A binder for this site on a DUF2147 domain-containing protein from Alphaproteobacteria had to cope with mixed chemistry: strands that offered backbone hydrogen bonds, nonpolar side chains to cover, and positive charges close by. All structures and binding outcomes described here came from computation, and none was measured.

Target: MTASAAATDVFGVWATKDGTGHVEIAPCGQSACGTVIWGEPGSGAPTDEKNPDPALRSRQIIGLRILGNFTRSPSGWVNGRIYDPKSGNTYRSEMAAQANGALHVKGCIAPMLCRTEVWRRVR

Starting nanobody: EVQLVESGGGLVQAGGSLRLSCAASGSISSYVRVGWYRQAPGKQRVVVASIGSFGDINYSNSVKGRFTISRDNAKNTVYLQMNSLKPEDTAVYYCWLRDWDGRDYWGQGTQVTVSS

A model of the two together, with the target as the first chain:
């Protein structure tokens, strides 16, 4: 199915806020999923060492799915999850492409405790 | 900086129960995850149970079905109900919080000893 312009605007490869990681966002079933495809050498650990589950700490960051479980909406993708390997935290997430070409990635730990990052398209 | 004080540890026979409490000096609802770790002698500190800010709960496989984590946000307290205790549950149990930036905060620990 041809997705609306807003929904397809999130697909592609995006540089994270500080430029140290690239995330590829693609369709996955009825959702959108984001996978880390590159990390700047030396910018952080290559493994998932901050994960609260010790059994998961040896897994590689490159190849890791960090965005998922989104619901499509007119304004973008809502009610999803983002995992941040640098903090080891999972946040409730929304993402929306902007008219200027940026991606706003919102993460929340409570309804009133949210932060929004700006990611820039790589391709 | 938040301070955490554990209580409820002690000596118990195998098959018995204990309830651990952790009193926090500040609001636990401001943290991404809260929970319990334990450290047996000569071993690394490992997760036992945790609750995320949206109410999601995780248990290690070794304690599923026997331990129950809960919290009371109004009292800033985290609990661990430990049932059907085994000698291998013997450890120092630590209360734990993780903030938005991934910083960890620990109590001083409470000893749990399970005798056979």
């Amino acid at each position: 199915m041809t997705a609306s312009a807003a929904a397809t605007d999130v697909f592609g490869v995006w540089a994270t806020k500080d430029g140290t990681g690239h995330v590829e966002i693609a369709p996955c079933g009825q959702s959108a999923c984001g996978t880390v495809i590159w990390g700047e050498p030396g910018s952080g650990a290559p493994t998932d060492e901050k994960n609260p589950d010790p059994a998961l700490r040896s897994r590689q960051i490159i190849g890791l799915r960090i965005l998922g479980n989104f619901t499509r909406s007119p304004s973008g993708w809502v009610n999803g999850r983002i995992y941040d390997p640098k903090s080891g935290n999972t946040y409730r997430s929304e993402m929306a492409a902007q008219a200027n070409g940026a991606l706003h990635v919102k993460g929340c730990i409570a309804p009133m405790l949210c932060r929004t990052e700006v990611w820039r398209r790589v391709r | 900086e938040v301070q955490l004080v554990e209580s409820g540890g002690g000596l118990v026979q195998a098959g018995g129960s204990l309830r651990l409490s952790c009193a926090a000096s500040g609001s636990i609802s401001s943290y991404v995850r809260v929970g319990w770790y334990r450290q047996a002698p000569g071993k690394q500190r490992v997760v036992v149970a945790s609750i995320g800010s949206f109410g999601d709960i995780n248990y290690s496989n070794s304690v599923k079905g026997r331990f129950t984590i809960s919290r009371d946000n109004a009292k800033n307290t985290v609990y661990l109900q430990m049932n059907s205790l085994k000698p291998e549950d013997t450890a120092v149990y630590y209360c734990w919080l993780r903030d938005w930036d991934g910083r960890d905060y620990w109590g001083q620990g409470t000893q749990v000893t399970v005798s056979s």

Residues were numbered sequentially along each chain, without an antibody scheme.

At the start, the binder's CDR3 loop made backbone hydrogen bonds to the target's Asn89 and Tyr91 and a salt bridge to its Arg115. All three CDRs touched the target's Ile109, while the framework met its Pro52 and Pro54. This design was the first running best.

With aspartate in place of the binder's Asn58, the design was predicted to bind about as well as the running best. Neither side chain at this CDR2 position made steady contact, so the new charge apparently had no partner. Binder Val47 lost its packing against target Pro54, and the edit was dropped.

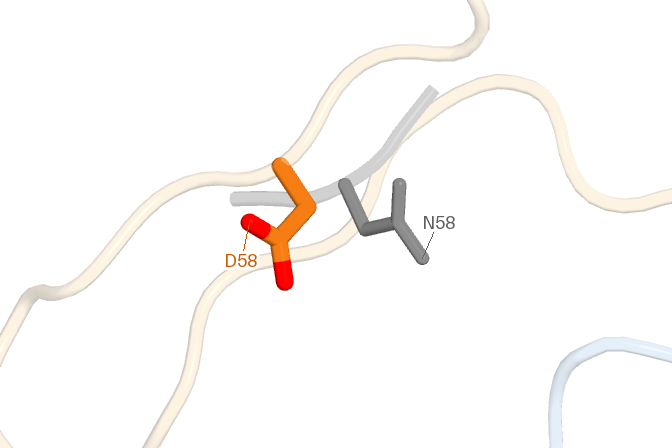
Aspartate in place of Asn58, with no target residue near enough to draw; close-ups show old side chains gray, new ones orange and target residues blue. Only one of the repeated predictions is pictured each time, with dashes for its possible hydrogen bonds; some don't hold up in repeat predictions, and the text doesn't count them.

Following the edit to valine in place of Asp99, in the binder's CDR3, predicted binding was greatly reduced. Aspartate had hydrogen-bonded to target Asn89 through its backbone, which valine also has, so the contacts did not explain why the variant could not be placed reliably.

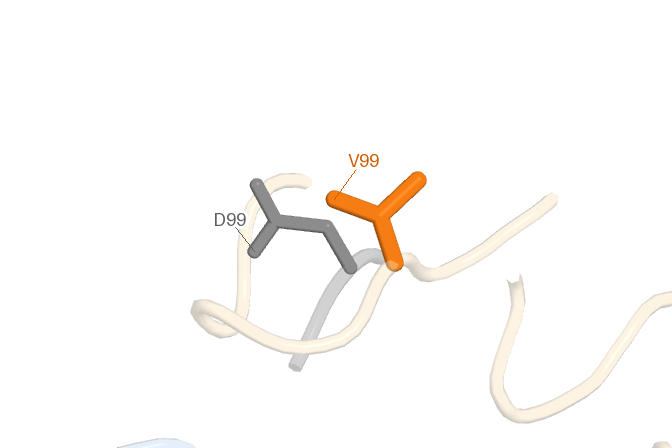
Valine in place of Asp99, with no target residue near enough to draw.

Per the model, serine in place of the binder's Phe54 probably lowered affinity by a wide margin. The CDR2 ring had rested against the target's Arg92, Cys108 and Ile109, and without it no dependable pose emerged. Serine was presumably too small and polar to cover that surface.

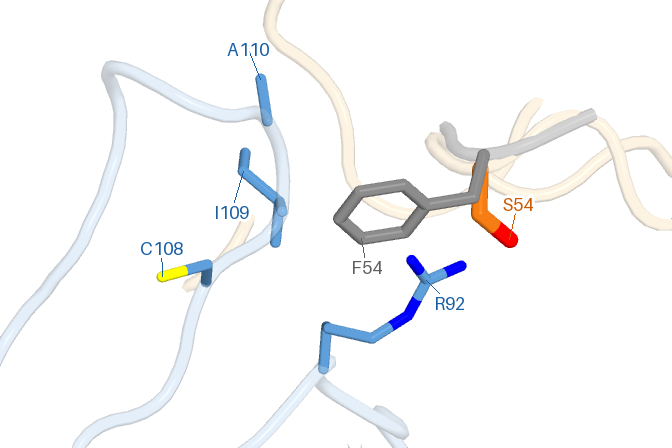
Serine in place of Phe54, overlaid on the earlier pose by target Arg92, Cys108 and Ile109.

Once the binder had leucine in place of Val32, valine in place of both Ser53 and Asp56, and glycine in place of Asp99, the modelled interaction weakened sharply. Val32, in CDR1, had packed against target Asn89 and Ile109, and Ser53, in CDR2, had hydrogen-bonded to the latter's backbone. Asp56 had no steady partner. The pose became uncertain, and no single edit could be blamed.

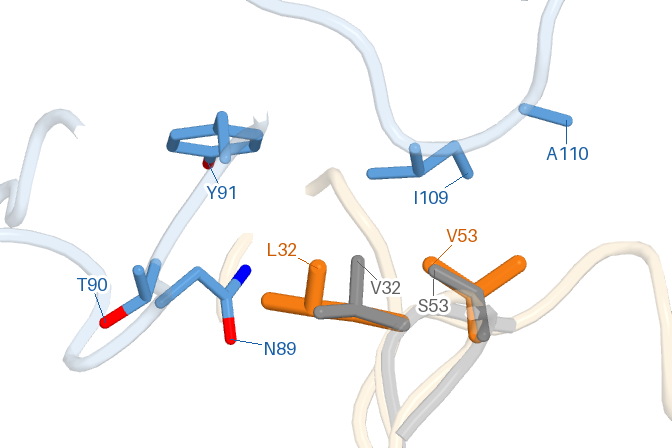
Leucine in place of Val32 and valine in place of Ser53, overlaid on the earlier pose by target Asn89, Tyr91 and Ile109.

With isoleucine in place of both Val32 and Arg33, alanine in place of Ser53 and glutamine in place of Arg98, the nanobody ended up a much weaker binder in the prediction. Its Arg33 had only grazed target Pro52, but its Arg98, in CDR3, had hydrogen-bonded to the backbone of target Lys50 and Ser87. Any relief of repulsion from Lys50 evidently did not offset the other changes, and no clear pose remained.

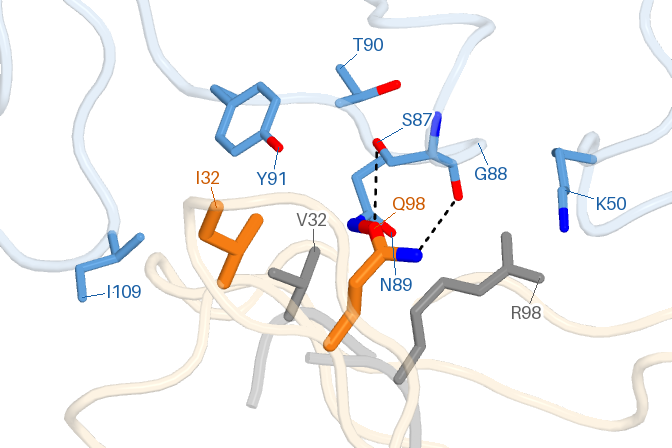
Glutamine in place of Arg98 and isoleucine in place of Val32, near target Lys50, Ser87, Asn89 and Ile109.

Following the edit to histidine in place of the binder's Gly102, computed binding was reduced. This CDR3 glycine had skimmed the target's Lys50, Ser87 and Asn89, whereas the variant had no trustworthy placement. The loop may have needed glycine's small size or backbone freedom.

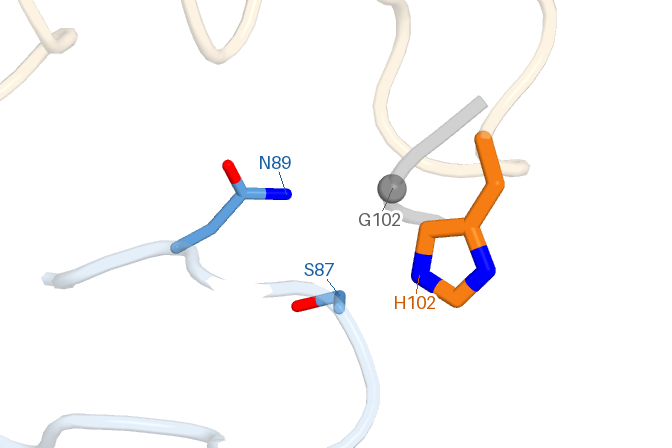
Histidine in place of Gly102, beside target Ser87 and Asn89.

Per the model, a binder with isoleucine in place of Val32, tyrosine in place of Phe54, glutamate in place of Asp99 and methionine in place of Gly102 probably had far lower affinity. Every edit enlarged a residue at or near the target's surface. Crowding might therefore explain the unresolved pose, although the effects could not be separated.

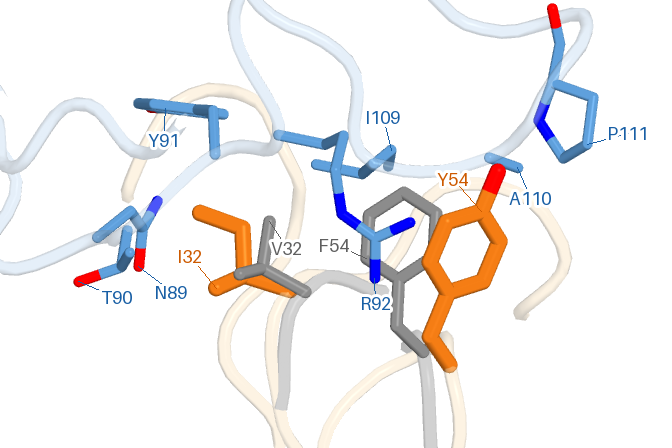
Tyrosine in place of Phe54 and isoleucine in place of Val32, overlaid on the earlier pose by target Asn89, Arg92 and Ile109.

Once phenylalanine was introduced in place of the binder's Ser53, the predicted interaction weakened greatly. Serine had both packed against target Ile109 and hydrogen-bonded to its backbone, and the variant found no convincing pose. A large ring without a hydroxyl probably suited that close, partly polar spot poorly.

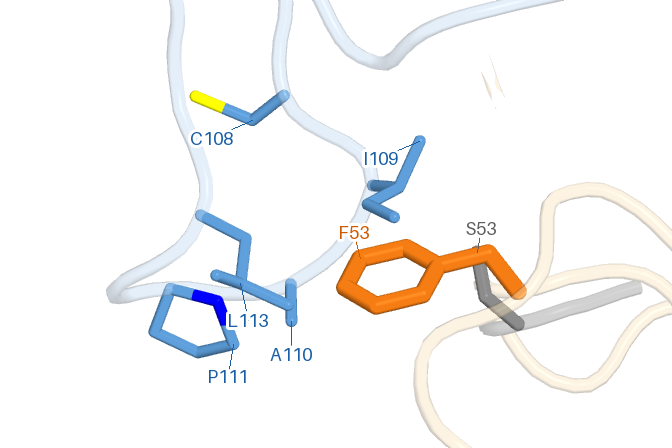
Phenylalanine in place of Ser53, overlaid on the earlier pose by target Ile109, Pro111 and Leu113.

With glycine in place of its Phe54, the nanobody was expected to be a far weaker binder. Nothing remained there to cover target Arg92, Cys108 and Ile109, and the placement was again unreliable. As with serine, the likely cause was lost nonpolar bulk.

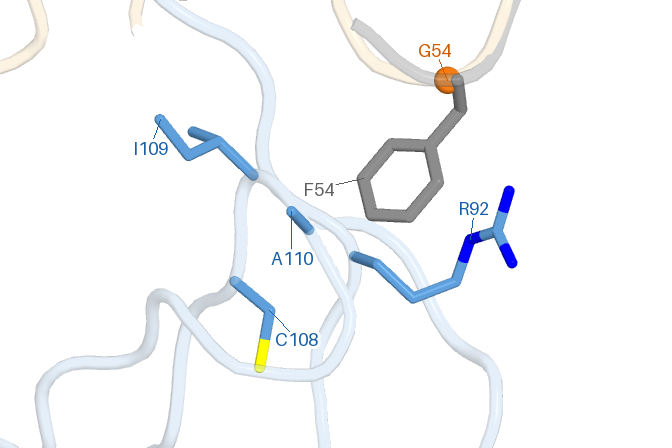
Glycine in place of Phe54, overlaid on the earlier pose by target Arg92, Cys108 and Ile109.

Following the edit to isoleucine in place of the binder's Val32, this time alone, modelled binding was reduced. One extra carbon left the pose in doubt, suggesting that valine already filled the space against target Asn89 and Ile109.

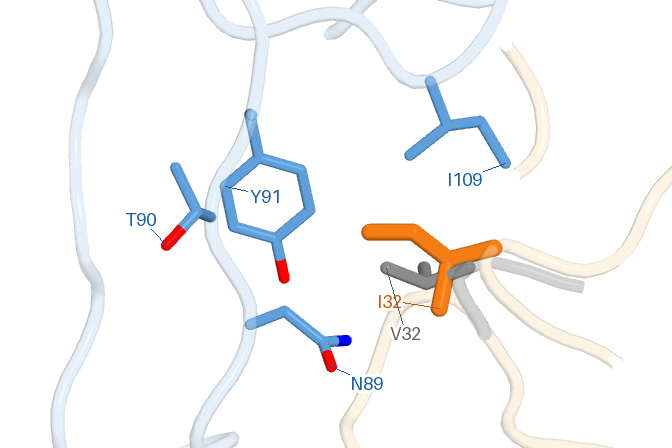
Isoleucine in place of Val32, beside target Asn89, Tyr91 and Ile109.

Per the model, methionine in place of the binder's Phe54 probably boosted affinity, and this became the running best. Methionine kept target Arg92 but traded Cys108 and Ile109 for Arg81, Thr90 and Tyr91. Binder Val32 and Arg33 gained hydrogen bonds to target Asn89, while binder Val32 and Ser53 lost their packing and hydrogen bond, respectively, with target Ile109. A flexible side chain of ample nonpolar bulk seemingly let the loops settle differently along the strand.

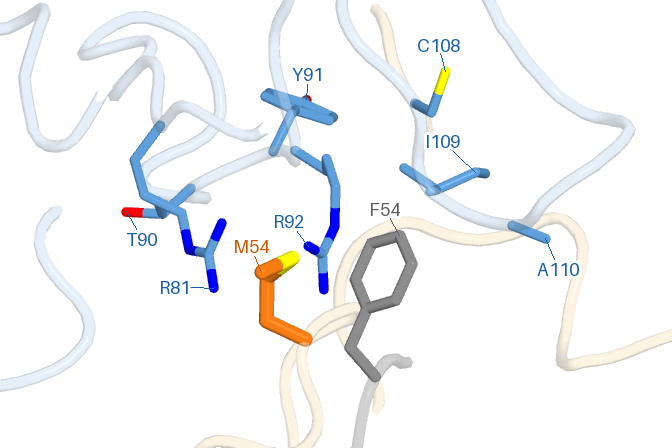
Methionine in place of Phe54, among target Arg81, Tyr91, Arg92 and Ile109.

Once the binder had phenylalanine in place of both Tyr31 and Met54, valine in place of Ser53 and aspartate in place of Asn58, the computed interaction weakened severely. In the running best, Tyr31 had only brushed target Ile109, Ser53 had hydrogen-bonded to target Asn89, and Asn58 had lain against target Pro52 and Asp53. Undoing the methionine, losing a hydroxyl or bringing like charges together could each have unsettled the pose.

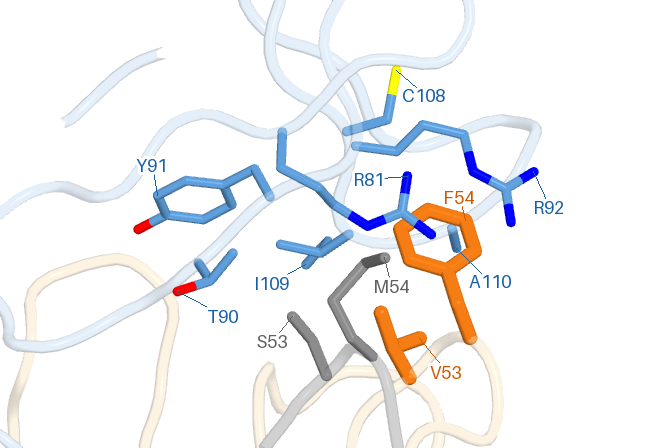
Phenylalanine in place of Met54 and valine in place of Ser53, near target Arg81, Arg92 and Ile109.

With isoleucine in place of Val32, leucine in place of Gly52, valine in place of Ser53 and phenylalanine in place of Met54, the nanobody ended up a much weaker predicted binder. Its residues 32, 52 and 53 had all been near target Asn89, so added bulk may have crowded that region. With no credible pose, the cause stayed open.

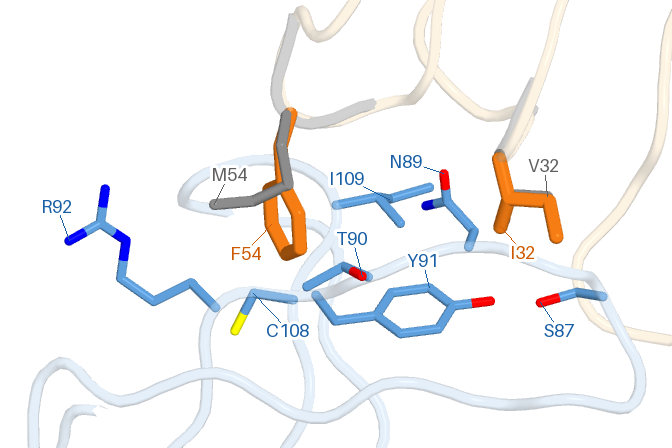
Phenylalanine in place of Met54 and isoleucine in place of Val32, overlaid on the earlier pose by target Asn89, Tyr91 and Arg92.

Following the edit to glutamate in place of the binder's Asp101, predicted binding fell steeply. The CDR3 aspartate had formed the salt bridge with target Arg115. Glutamate kept the charge yet gave no secure pose, implying that side-chain length mattered too.

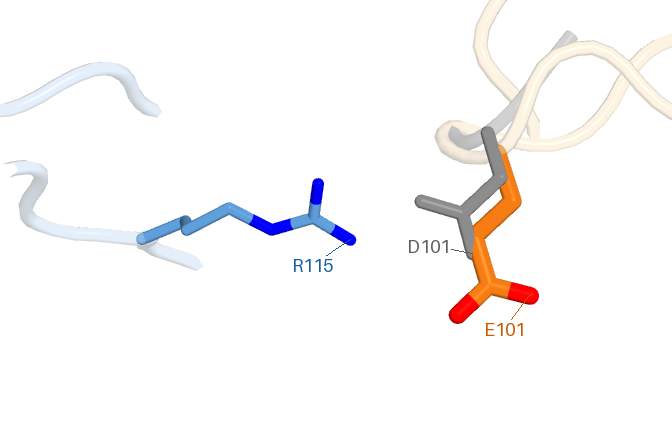
Glutamate in place of Asp101, beside target Arg115.

Per the model, threonine in place of the binder's Ser30 probably raised affinity, and it joined the running best. Both side chains at this CDR1 position only grazed target Ile109 and Leu113, and binder Val32 lost its backbone hydrogen bond to target Asn89. The contacts did not account for the gain.

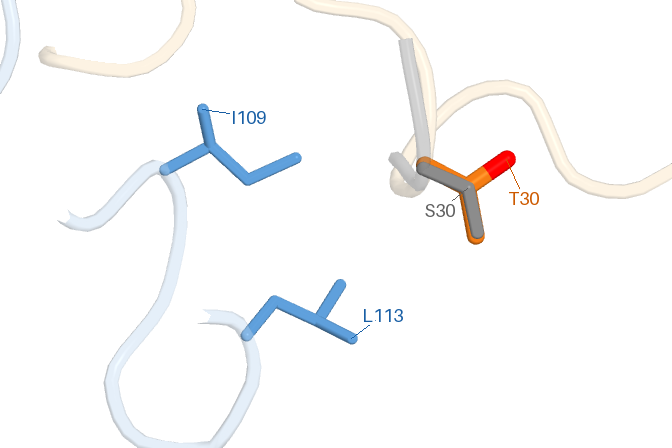
Threonine in place of Ser30, near target Ile109 and Leu113.

Once the binder had isoleucine in place of Thr30, phenylalanine in place of Tyr31, glutamine in place of Arg33 and methionine in place of Trp100, the modelled interaction strengthened, and all four edits were kept. Ile30 now packed against target Leu113, a nonpolar match, while Phe31 just reached target Ile109. Gln33 gave up arginine's packing, kept a hydrogen bond to target Asn89 and added one to the backbone of target Gly88.

Met100 covered the target's Tyr91, Ile109 and Arg115 as tryptophan had, losing Cys114 but gaining a backbone hydrogen bond to Tyr91. Binder Asp99 regained its bond to target Asn89, and binder Ser53 lost its own. The credit belonged to the set as a whole.

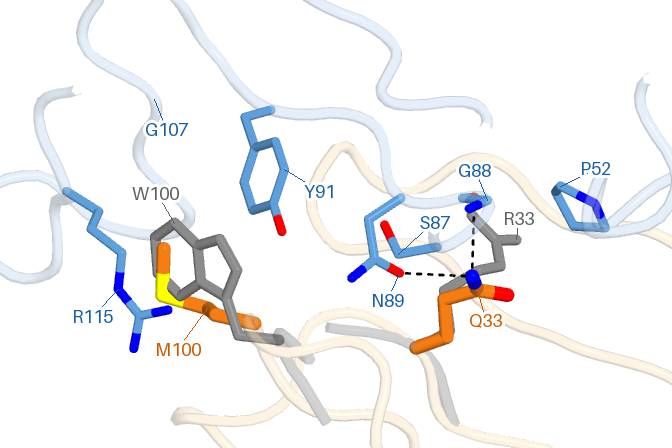
Methionine in place of Trp100 and glutamine in place of Arg33, near target Gly88, Asn89, Tyr91 and Arg115.

With asparagine in place of its Ser50, the nanobody ended up a stronger predicted binder and became the running best. The CDR2 serine had scarcely reached target Pro52, whereas asparagine packed against it and hydrogen-bonded to its backbone. The longer amide plausibly bridged the gap to the proline's carbonyl.

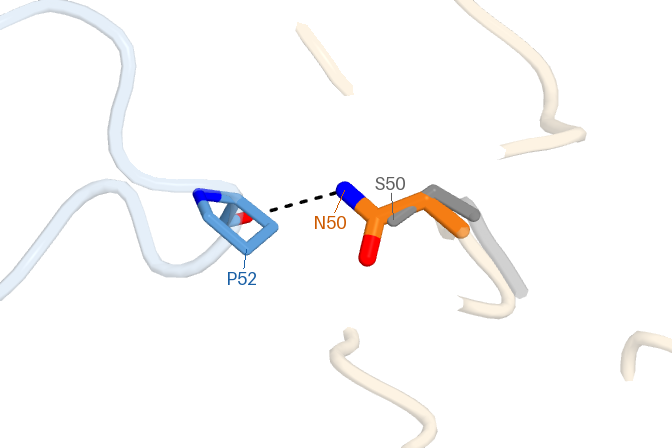
Asparagine in place of Ser50, beside target Pro52.

Following the edit to arginine in place of the binder's Ser29, computed binding was greatly reduced. The CDR1 serine had lightly touched target Ile109 and Leu113, but arginine found no steady partner, perhaps because that patch was nonpolar. Binder Gln33 and Arg98 gained contacts with target Pro52 and Lys50, respectively, while binder Met100 lost its packing against target Tyr91, which may have cost more.

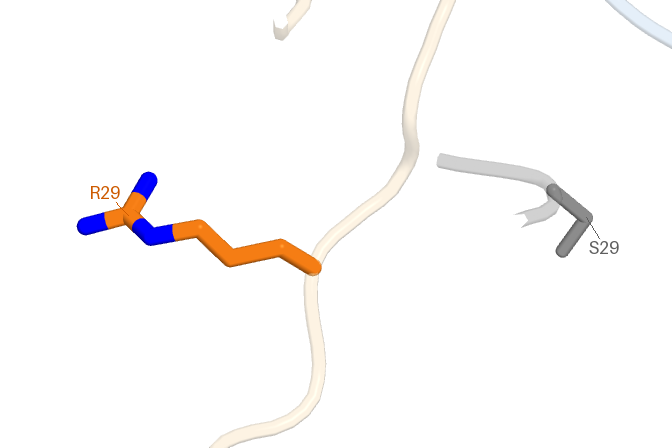
Arginine in place of Ser29, with the old binder overlaid on the new pose and no target residue near enough to draw.

The best design overall carried Ile30, Phe31, Gln33, Asn50, Met54 and Met100. It was predicted to bind far better than the start, with a confidently modelled interface.

Final nanobody: EVQLVESGGGLVQAGGSLRLSCAASGSISIFVQVGWYRQAPGKQRVVVANIGSMGDINYSNSVKGRFTISRDNAKNTVYLQMNSLKPEDTAVYYCWLRDMDGRDYWGQGTQVTVSS

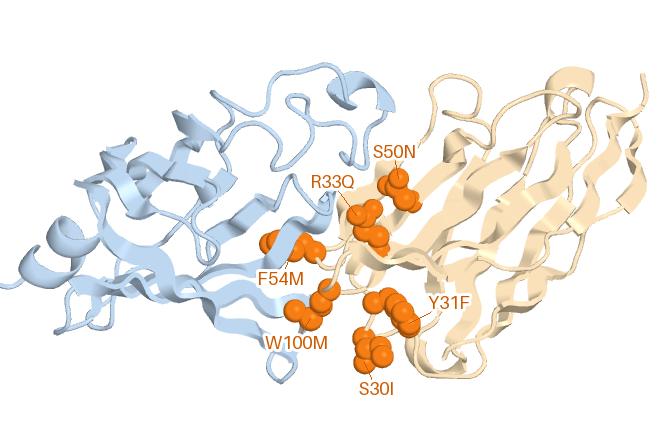
The final complex, with the target pale blue, the binder pale orange and side chains that differ from the start as orange spheres.

The predictions favored a binder that met the target's strand around Asn89 and Tyr91 with backbone hydrogen bonds from positions 99 and 100, and covered the nearby surface with closely fitted side chains: valine at 32, serine at 53 and flexible methionine at 54. Isoleucine at 30, glutamine at 33 and methionine at 100 were favored as part of a set. At the edges, the binder's Asn50 bonded to target Pro52, its Arg98 to target Ser87, and its Asp56 and Asp101 paired with target Arg81 and Arg115, respectively.

The predictions argued against tiny residues at binder position 54, extra bulk at 32, 53 or 102, valine at 99, arginine at 29, and even the modest lengthening of Asp101 to glutamate.